The binder covered a stretch of CbiO, a cobalt transport ATP-binding protein from Fervidicoccus fontis, where helices, loops and strands present hydrophobic side chains among charged ones.

Target sequence: MNLIAKLLNVSYAYPDGTKAVKNVSLELRRGNVICITGPNGSGKSTLLMILAALIFPQEGEVYLFGKKIDKKNASEVRKKIGFLFQNPDDMLFNPSVIEEISFGLIAKGVNREISNNLALEEMKKLKIENLAYKVPHRLSFGQRRLVSLASILVTDPSLLLLDEPTSNLDEKNRELIIERLMEFFGNRKDDWGAAIATHDNELIYICNEFFYMSEGELSRI

Starting binder: MISKENLEFIIKSEKRFIEFVKKKRSDNDEDDDDDLDEKLTEEDEAIIEYKLSIFEEAIEDAEQ

Here is the predicted structure of the unmutated complex.
């Protein structure tokens, strides 16, 4: 199978009537990282949520890992997906950072001690290991972004979806994220793919296909 | 197969998450301020659904 994801003429409208995605087709090939640019409100986040099997288009078809996606099979497929939301910070709910980062591994059945060790290894790569036993809601915005990214990368997803991963960060935290992503993609084997909604000039160098989204429509650049 | 220790952790985390969501929805209660920034967005609801799906999947796996 050469495709990680395929969207075929998908359309999605929110209940308020906003047509966020309009007849979009997209193929994400194994080993590829695509970048999606475009103005805020153009539908980038909605498109990523469709790729994450979190919302389901009213028209068109979604294929992930060779399976046509619907509400009945989406939860199994999401086990292979890591999704960093644009503003994930308000949804950190575990009592410590290490529990927040290890949670996804524990939920997949990985032993608690192994999960904690893997979480600590990921935290070291992001230079946040000193936060392990702190309460997440007491962290800065940038620290919470790093914790959120760690919680996703530690699960070693086959499809990585990143919604503005470096936005609104100071330079130190921005550089930590960029360096970690370069390392993560550089060490990957063949059965993975990624989509990144970003305008960050350094992140664009990671991508090998480029798209522009405007008013719900996607075009190749 | 999910171990008993993992299942207990997941159940505790589920309870914390449910209470967190209830508090977040309650904090969106009516003040004199009708600021839309206080309402849960479509993205917020998608994040909640995503995290709930992790709990549901892990519990379902444990029941096999």
């Amino acid at each position: 199978m050469n495709l990680i994801a395929k969207l075929l003429n998908v359309s999605y409208a929110y209940p308020d009537g906003t047509k966020a995605v309009k007849n979009v087709s997209l193929e994400l090939r194994r080993g590829n990282v695509i970048c999606i640019t475009g103005p805020n409100g153009s539908g980038k986040s909605t498109l990523l949520m469709i790729l994450a099997a979190l919302i389901f288009p009213q028209e068109g078809e979604v294929y992930l890992f060779g399976k046509k996606i619907d509400k009945k099979n989406a939860s199994e497929v999401r086990k292979k997906i890591g999704f960093l939301f644009q503003n994930p910070d308000d949804m950190l709910f575990n009592p410590s950072v290490i529990e927040e980062i290890s949670f996804g591994l524990i939920a997949k059945g990985v032993n608690r001690e192994i999960s904690n060790n893997l979480a600590l290894e990921e935290m070291k790569k992001l230079k946040i290991e000193n936060l392990a036993y702190k309460v997440p809601h007491r962290l800065s915005f940038g620290q919470r972004r790093l914790v959120s990214l760690a919680s996703i990368l530690v699960t070693d997803p086959s499809l990585l979806l990143l919604d503005e991963p470096t936005s609104n960060l100071d330079e130190k935290n921005r550089e930590l994220i960029i360096e970690r992503l370069m390392e993560f993609f550089g060490n990957r084997k063949d059965d993975w793919g990624a989509a990144i909604a970003t305008h960050d000039n350094e992140l664009i160098y990671i991508c090998n296909e480029f798209f522009y989204m405007s008013e719900g429509e996607l075009s190749r650049i | 197969m999910i171990s008993k220790e993992n299942l207990e952790f997941i159940i505790k985390s589920e309870k914390r998450f449910i209470e967190f969501v209830k508090k977040k929805r309650s904090d969106n209660d009516e003040d004199d301020d009708d600021d839309l920034d206080e309402k849960l967005t479509e993205e917020d609801e998608a994040i909640i659904e995503y995290k709930l799906s992790i709990f549901e999947e892990a519990i379902e796996d444990a029941e096999q």

The binder's first helix lay along the target's F93, F103 and I106, while its second ran from the target's Y14 past F85 and M91 to K79. All structures and effects on binding described here were computed, not measured. Each step made substitutions in the working design, the best binder so far, and was compared with it.

## Step 1: positions 6 and 53

N6L/S53Y was a far poorer predicted binder, and no reliable pose emerged. N6 had hydrogen-bonded to the target backbone at I106 and V110, which a leucine side chain cannot do. That loss may have mattered, although S53, which only grazed the target's R78, also became much bulkier.

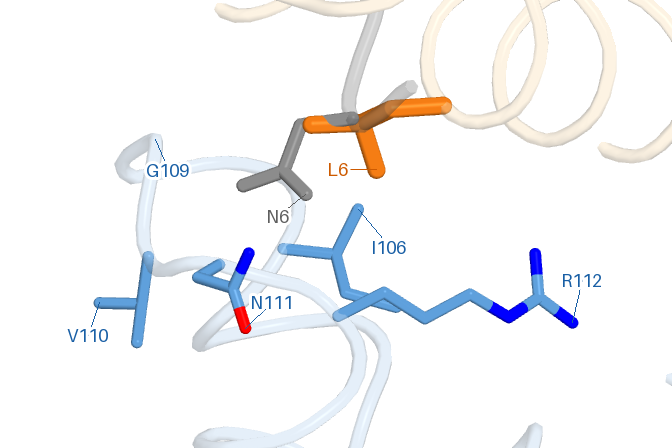
N6L near target residues I106, V110 and R112, with the old side chain gray, the new one orange and the target's residues blue. Throughout, dashed lines are the polar contacts of just the one model drawn; the text counts only contacts that most of the models share.

## Step 2: positions 43 and 46

E43Y/A46R was predicted to impair binding. In helix 2, E43 had rested on the target's F85 and hydrogen-bonded to the backbone of Q86, despite the like charge of D163 nearby. A46 had brushed the target's M49, L54 and F85, a greasy patch that might resist arginine, but the variant's placement was too uncertain to tell.

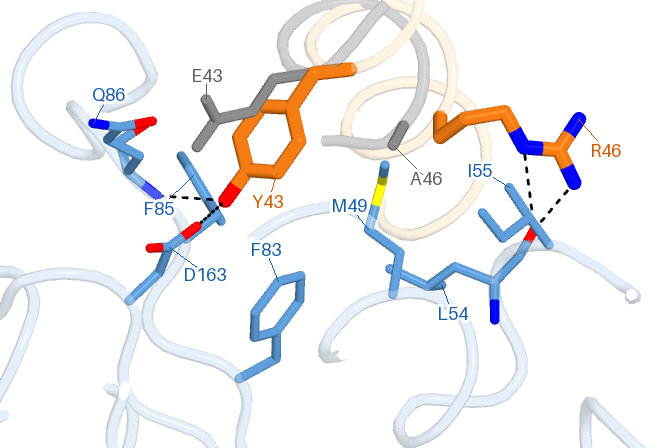
E43Y/A46R among target residues M49, L54, F85, Q86 and D163.

## Step 3: positions 44 and 50

D44W/Y50M was predicted to be harmless, though no improvement, and was not kept. Tryptophan met the target's M91, as aspartate had. Methionine preserved the tyrosine's contacts with the target's L54 and R78 but lost F85. Elsewhere, the binder's F17 gained the target's M91, while its D61 lost a salt bridge to K79.

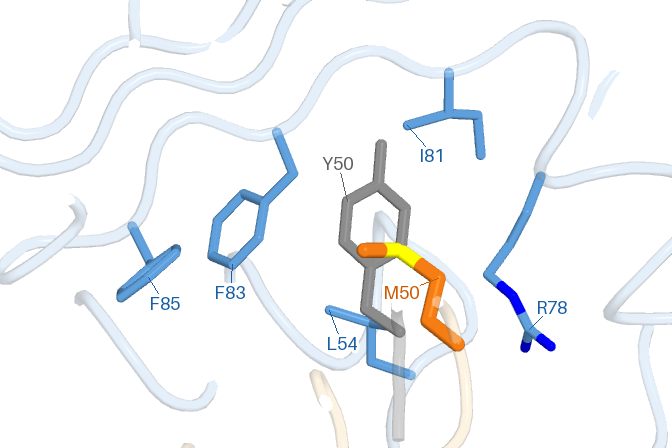
Y50M beside target residues L54, R78 and F85.

## Step 4: positions 9 and 20

With F9Y/F20Y, predicted affinity was essentially unchanged. Both helix 1 rings stayed against the target and added hydrogen bonds, Y9 to E99 and Y20 to the backbone of D90. The binder's N6 and S13 lost hydrogen bonds to the target's I106 and N94, perhaps cancelling the gain. The working design stood.

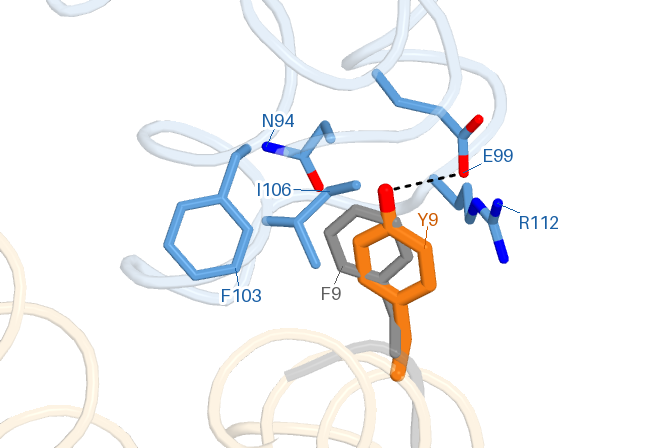
F9Y among target residues E99, F103, I106 and R112.

## Step 5: positions 46 and 61

A46G/D61E underperformed in silico and could not be placed with confidence. Glycine removed the methyl group facing the target's M49 and tends to loosen helices. Glutamate kept the charge that had paired D61 with the target's K79 but altered its reach. Either could have been responsible.

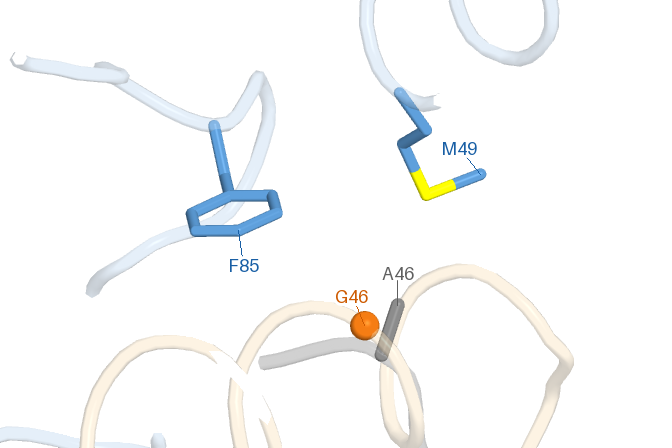
A46G next to target residues M49 and F85.

## Step 6: positions 43 and 50

Predicted affinity decreased sharply with E43H/Y50A, leaving no dependable pose. Alanine is too short to span the target's L54, R78 and F85 as Y50 had, a plausible cause. Histidine may also have disturbed the hydrogen bond from position 43 to the target's Q86.

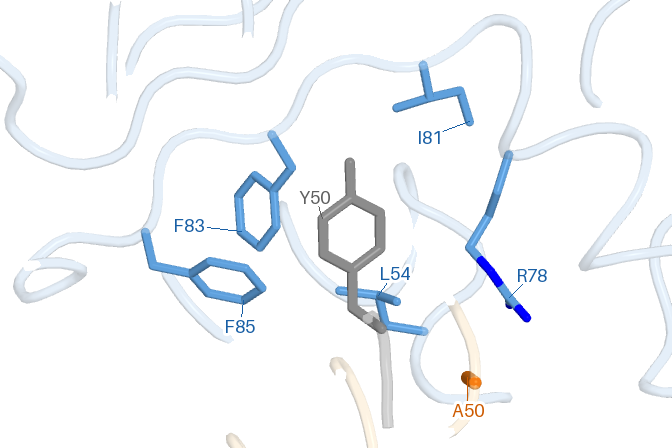
Y50A, laid onto the earlier design's pose, with target residues L54, R78 and F85.

## Step 7: positions 13 and 43

S13A/E43M performed about as well in silico as the working design, which stayed in place. A13 still touched the target's F103 but could not hydrogen-bond to N94, a role the binder's R16 took up. M43 exchanged the target's F85 and Q86 for S45 and M49 and removed the like charge near D163. Neither original polar side chain appeared essential.

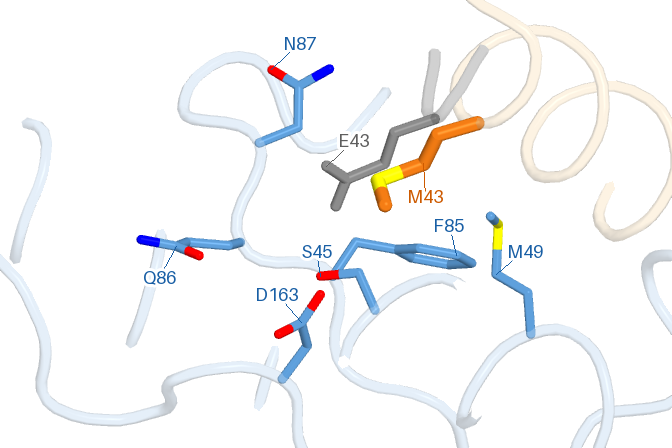
E43M with target residues S45, M49, F85, Q86 and D163.

## Step 8: positions 24 and 57

K24E/E57R was predicted to be harmful. Reversing the charge at 24 ended its packing against the target's M91. E57 had engaged the target's S75 through a hydrogen bond and K79 through a salt bridge, whereas arginine paired with E76. The new charge pair apparently did not offset the combined losses.

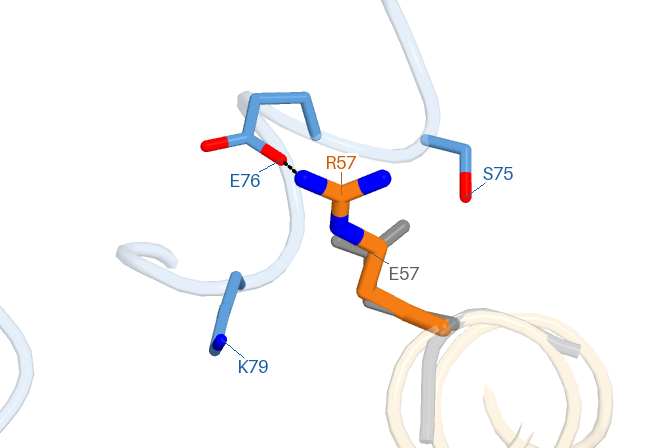
E57R near target residues S75, E76 and K79.

## Step 9: positions 16 and 44

R16K/D44F was a much poorer predicted binder, with no trustworthy pose. R16 had lain against the target's P95, and D44 against M91. Since tryptophan had been tolerated at 44, bulk alone seems an unlikely cause, and the contacts left the result unexplained.

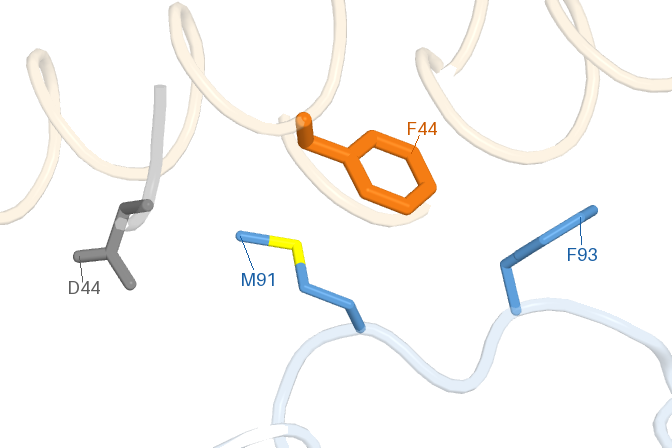
D44F, laid onto the earlier design's pose, beside target residues M91 and F93.

## Step 10: positions 46 and 50

A46I/Y50W outperformed the working design in silico and replaced it. Where alanine had hardly reached the target, isoleucine settled against M49, L54 and I55. Tryptophan retained the target's L54 and F85 and traded R78 for F83. Together they probably buried more hydrophobic surface, outweighing losses that included the salt bridge from the binder's E57 to the target's K79.

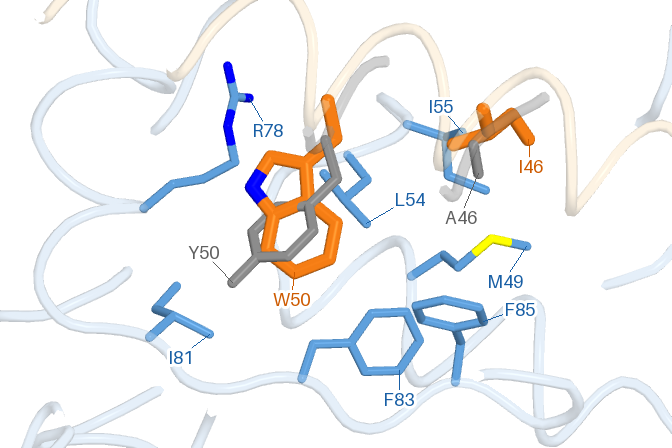
Y50W and A46I against target residues M49, L54, I55, F83 and F85.

## Step 11: positions 13 and 17

Predicted affinity decreased with S13Y/F17Y. Y17 stayed on the target's F93. Y13 gave up serine's hydrogen bond and spread over the target's N94, F103 and I106, while the binder's F9 lost E99, F103 and I106. Given that alanine had been tolerated at 13, the large ring probably crowded out its neighbour.

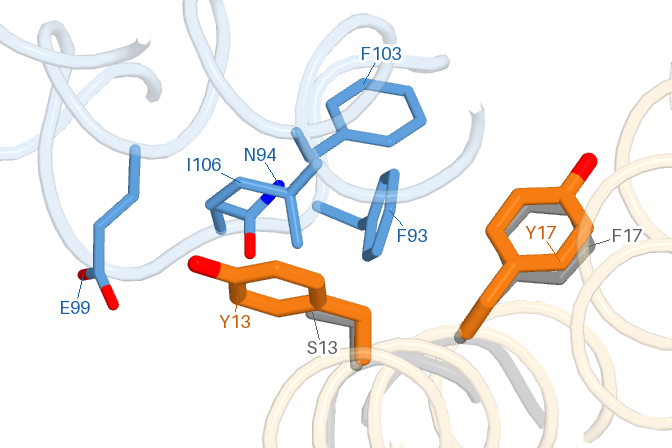
S13Y/F17Y with target residues F93, N94, F103 and I106.

## Step 12: positions 2 and 47

I2T/I47Q was a better predicted binder and became the working design. I2, in a loop, had only skimmed target residues I106 to G109, and threonine made no lasting contact. Q47 kept the target's F85 and touched M91 instead of F83, while the binder's W50 added R78. Helix 2 may have seated better, but these modest shifts offered no clear explanation.

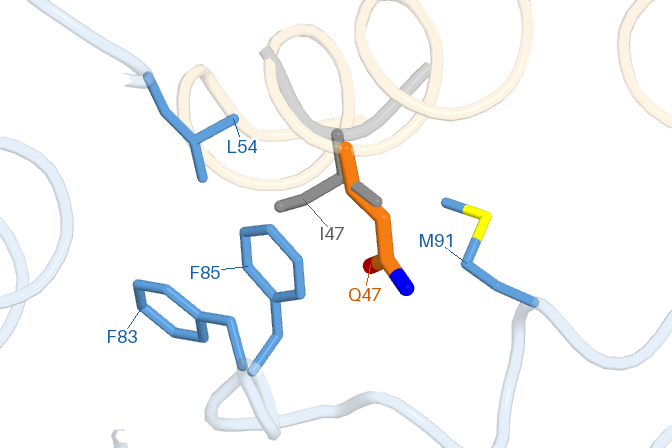
I47Q among target residues F83, F85 and M91.

## Step 13: positions 55 and 57

F55W/E57T was predicted to impair binding severely. W55 contacted the target's F93 and F103 as phenylalanine had, but the binder's F9 lost E99 and F103, suggesting crowding again. The shorter T57 also forfeited the hydrogen bond to the target's S75.

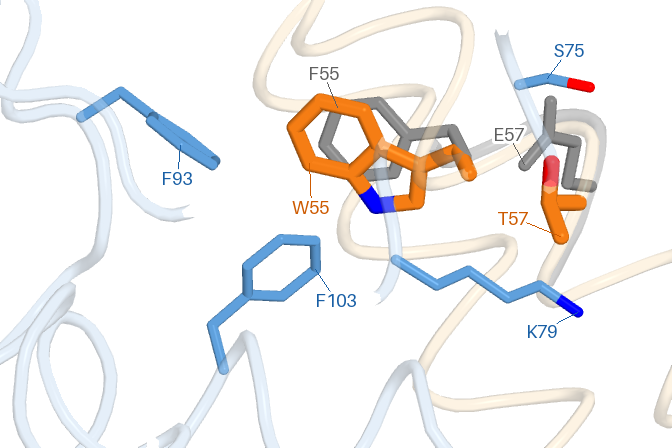
F55W/E57T with target residues S75, K79, F93 and F103.

## Step 14: positions 9 and 50

F9D/W50L underperformed by a wide margin in silico. D9 formed a salt bridge with the target's R112 but abandoned the ring's packing on E99, F103 and I106. L50 held only the target's L54, losing R78, F83 and F85. Both helices thus shed hydrophobic contact, which a charge pair apparently could not replace.

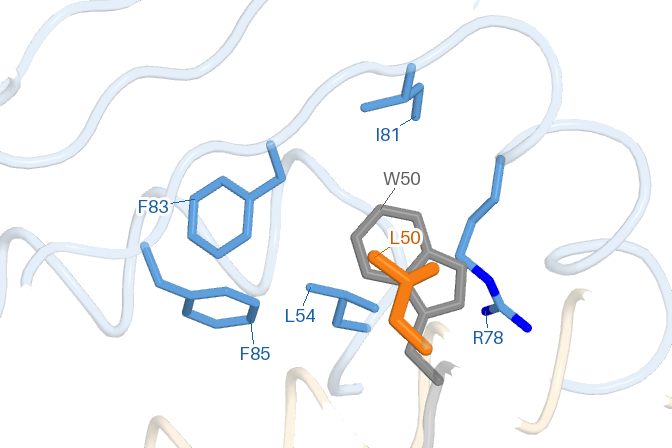
W50L beside target residues L54, R78, F83 and F85.

## Step 15: positions 10 and 62

I10M/A62F was predicted to improve binding and was carried forward. Flexible M10 kept the target's A107 and swapped I106 for F103. A62 had made no stable contact, whereas F62 lay on the target's A107 and G109, and the binder's K51 regained F93. The pair probably extended the buried surface, though their separate contributions were not tested.

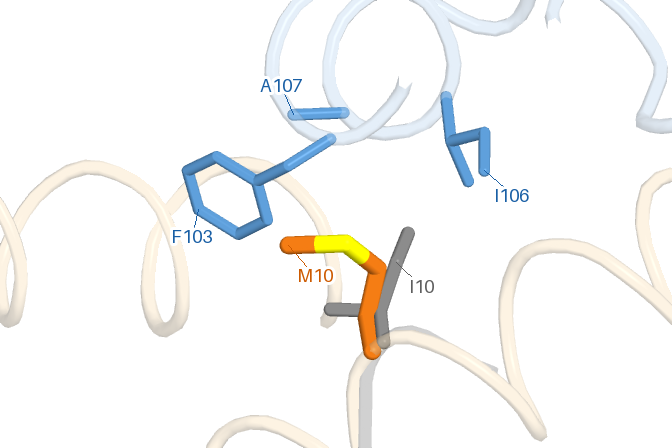
I10M near target residues F103, I106 and A107.

## What the predictions favored

The best design combined A46I/Y50W, I2T/I47Q and I10M/A62F. It was a far better predicted binder than the start, with a confidently modelled interface.

Final binder: MTSKENLEFMIKSEKRFIEFVKKKRSDNDEDDDDDLDEKLTEEDEIQIEWKLSIFEEAIEDFEQ

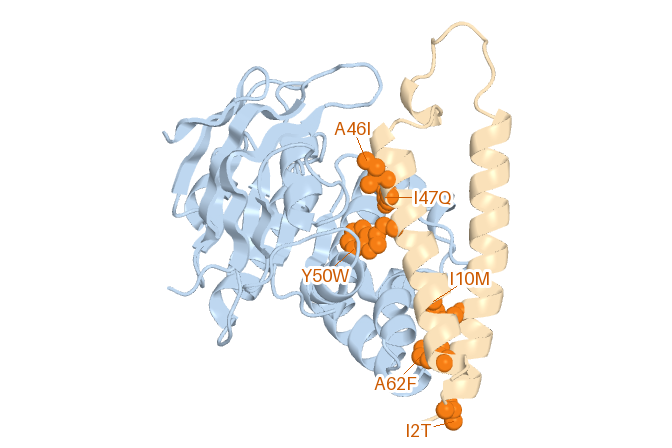
The final complex, with the target pale blue, the binder pale orange and side chains that differ from the start as orange spheres.

Because substitutions came in pairs, preferences at single positions remain inferences. The predictions favored covering two hydrophobic regions of the target. The one from M49 and L54 to F83 and F85 suited isoleucine at binder position 46 and a large side chain at 50, with tryptophan in the best design and glutamine nearby at 47. The one around F93, F103, I106 and A107 suited aromatic rings at 9, 17, 20, 55 and 62, methionine at 10 and a small residue at 13. At the edge, the binder's N6 supplied hydrogen bonds to the target backbone.

The predictions disfavored pairs that put alanine or leucine at 50, arginine or glycine at 46, or leucine at 6, or that replaced E57. Above all, they argued for keeping the binder's F9 against the target's F103, avoiding both a charge at 9 and extra bulk at 13 or 55.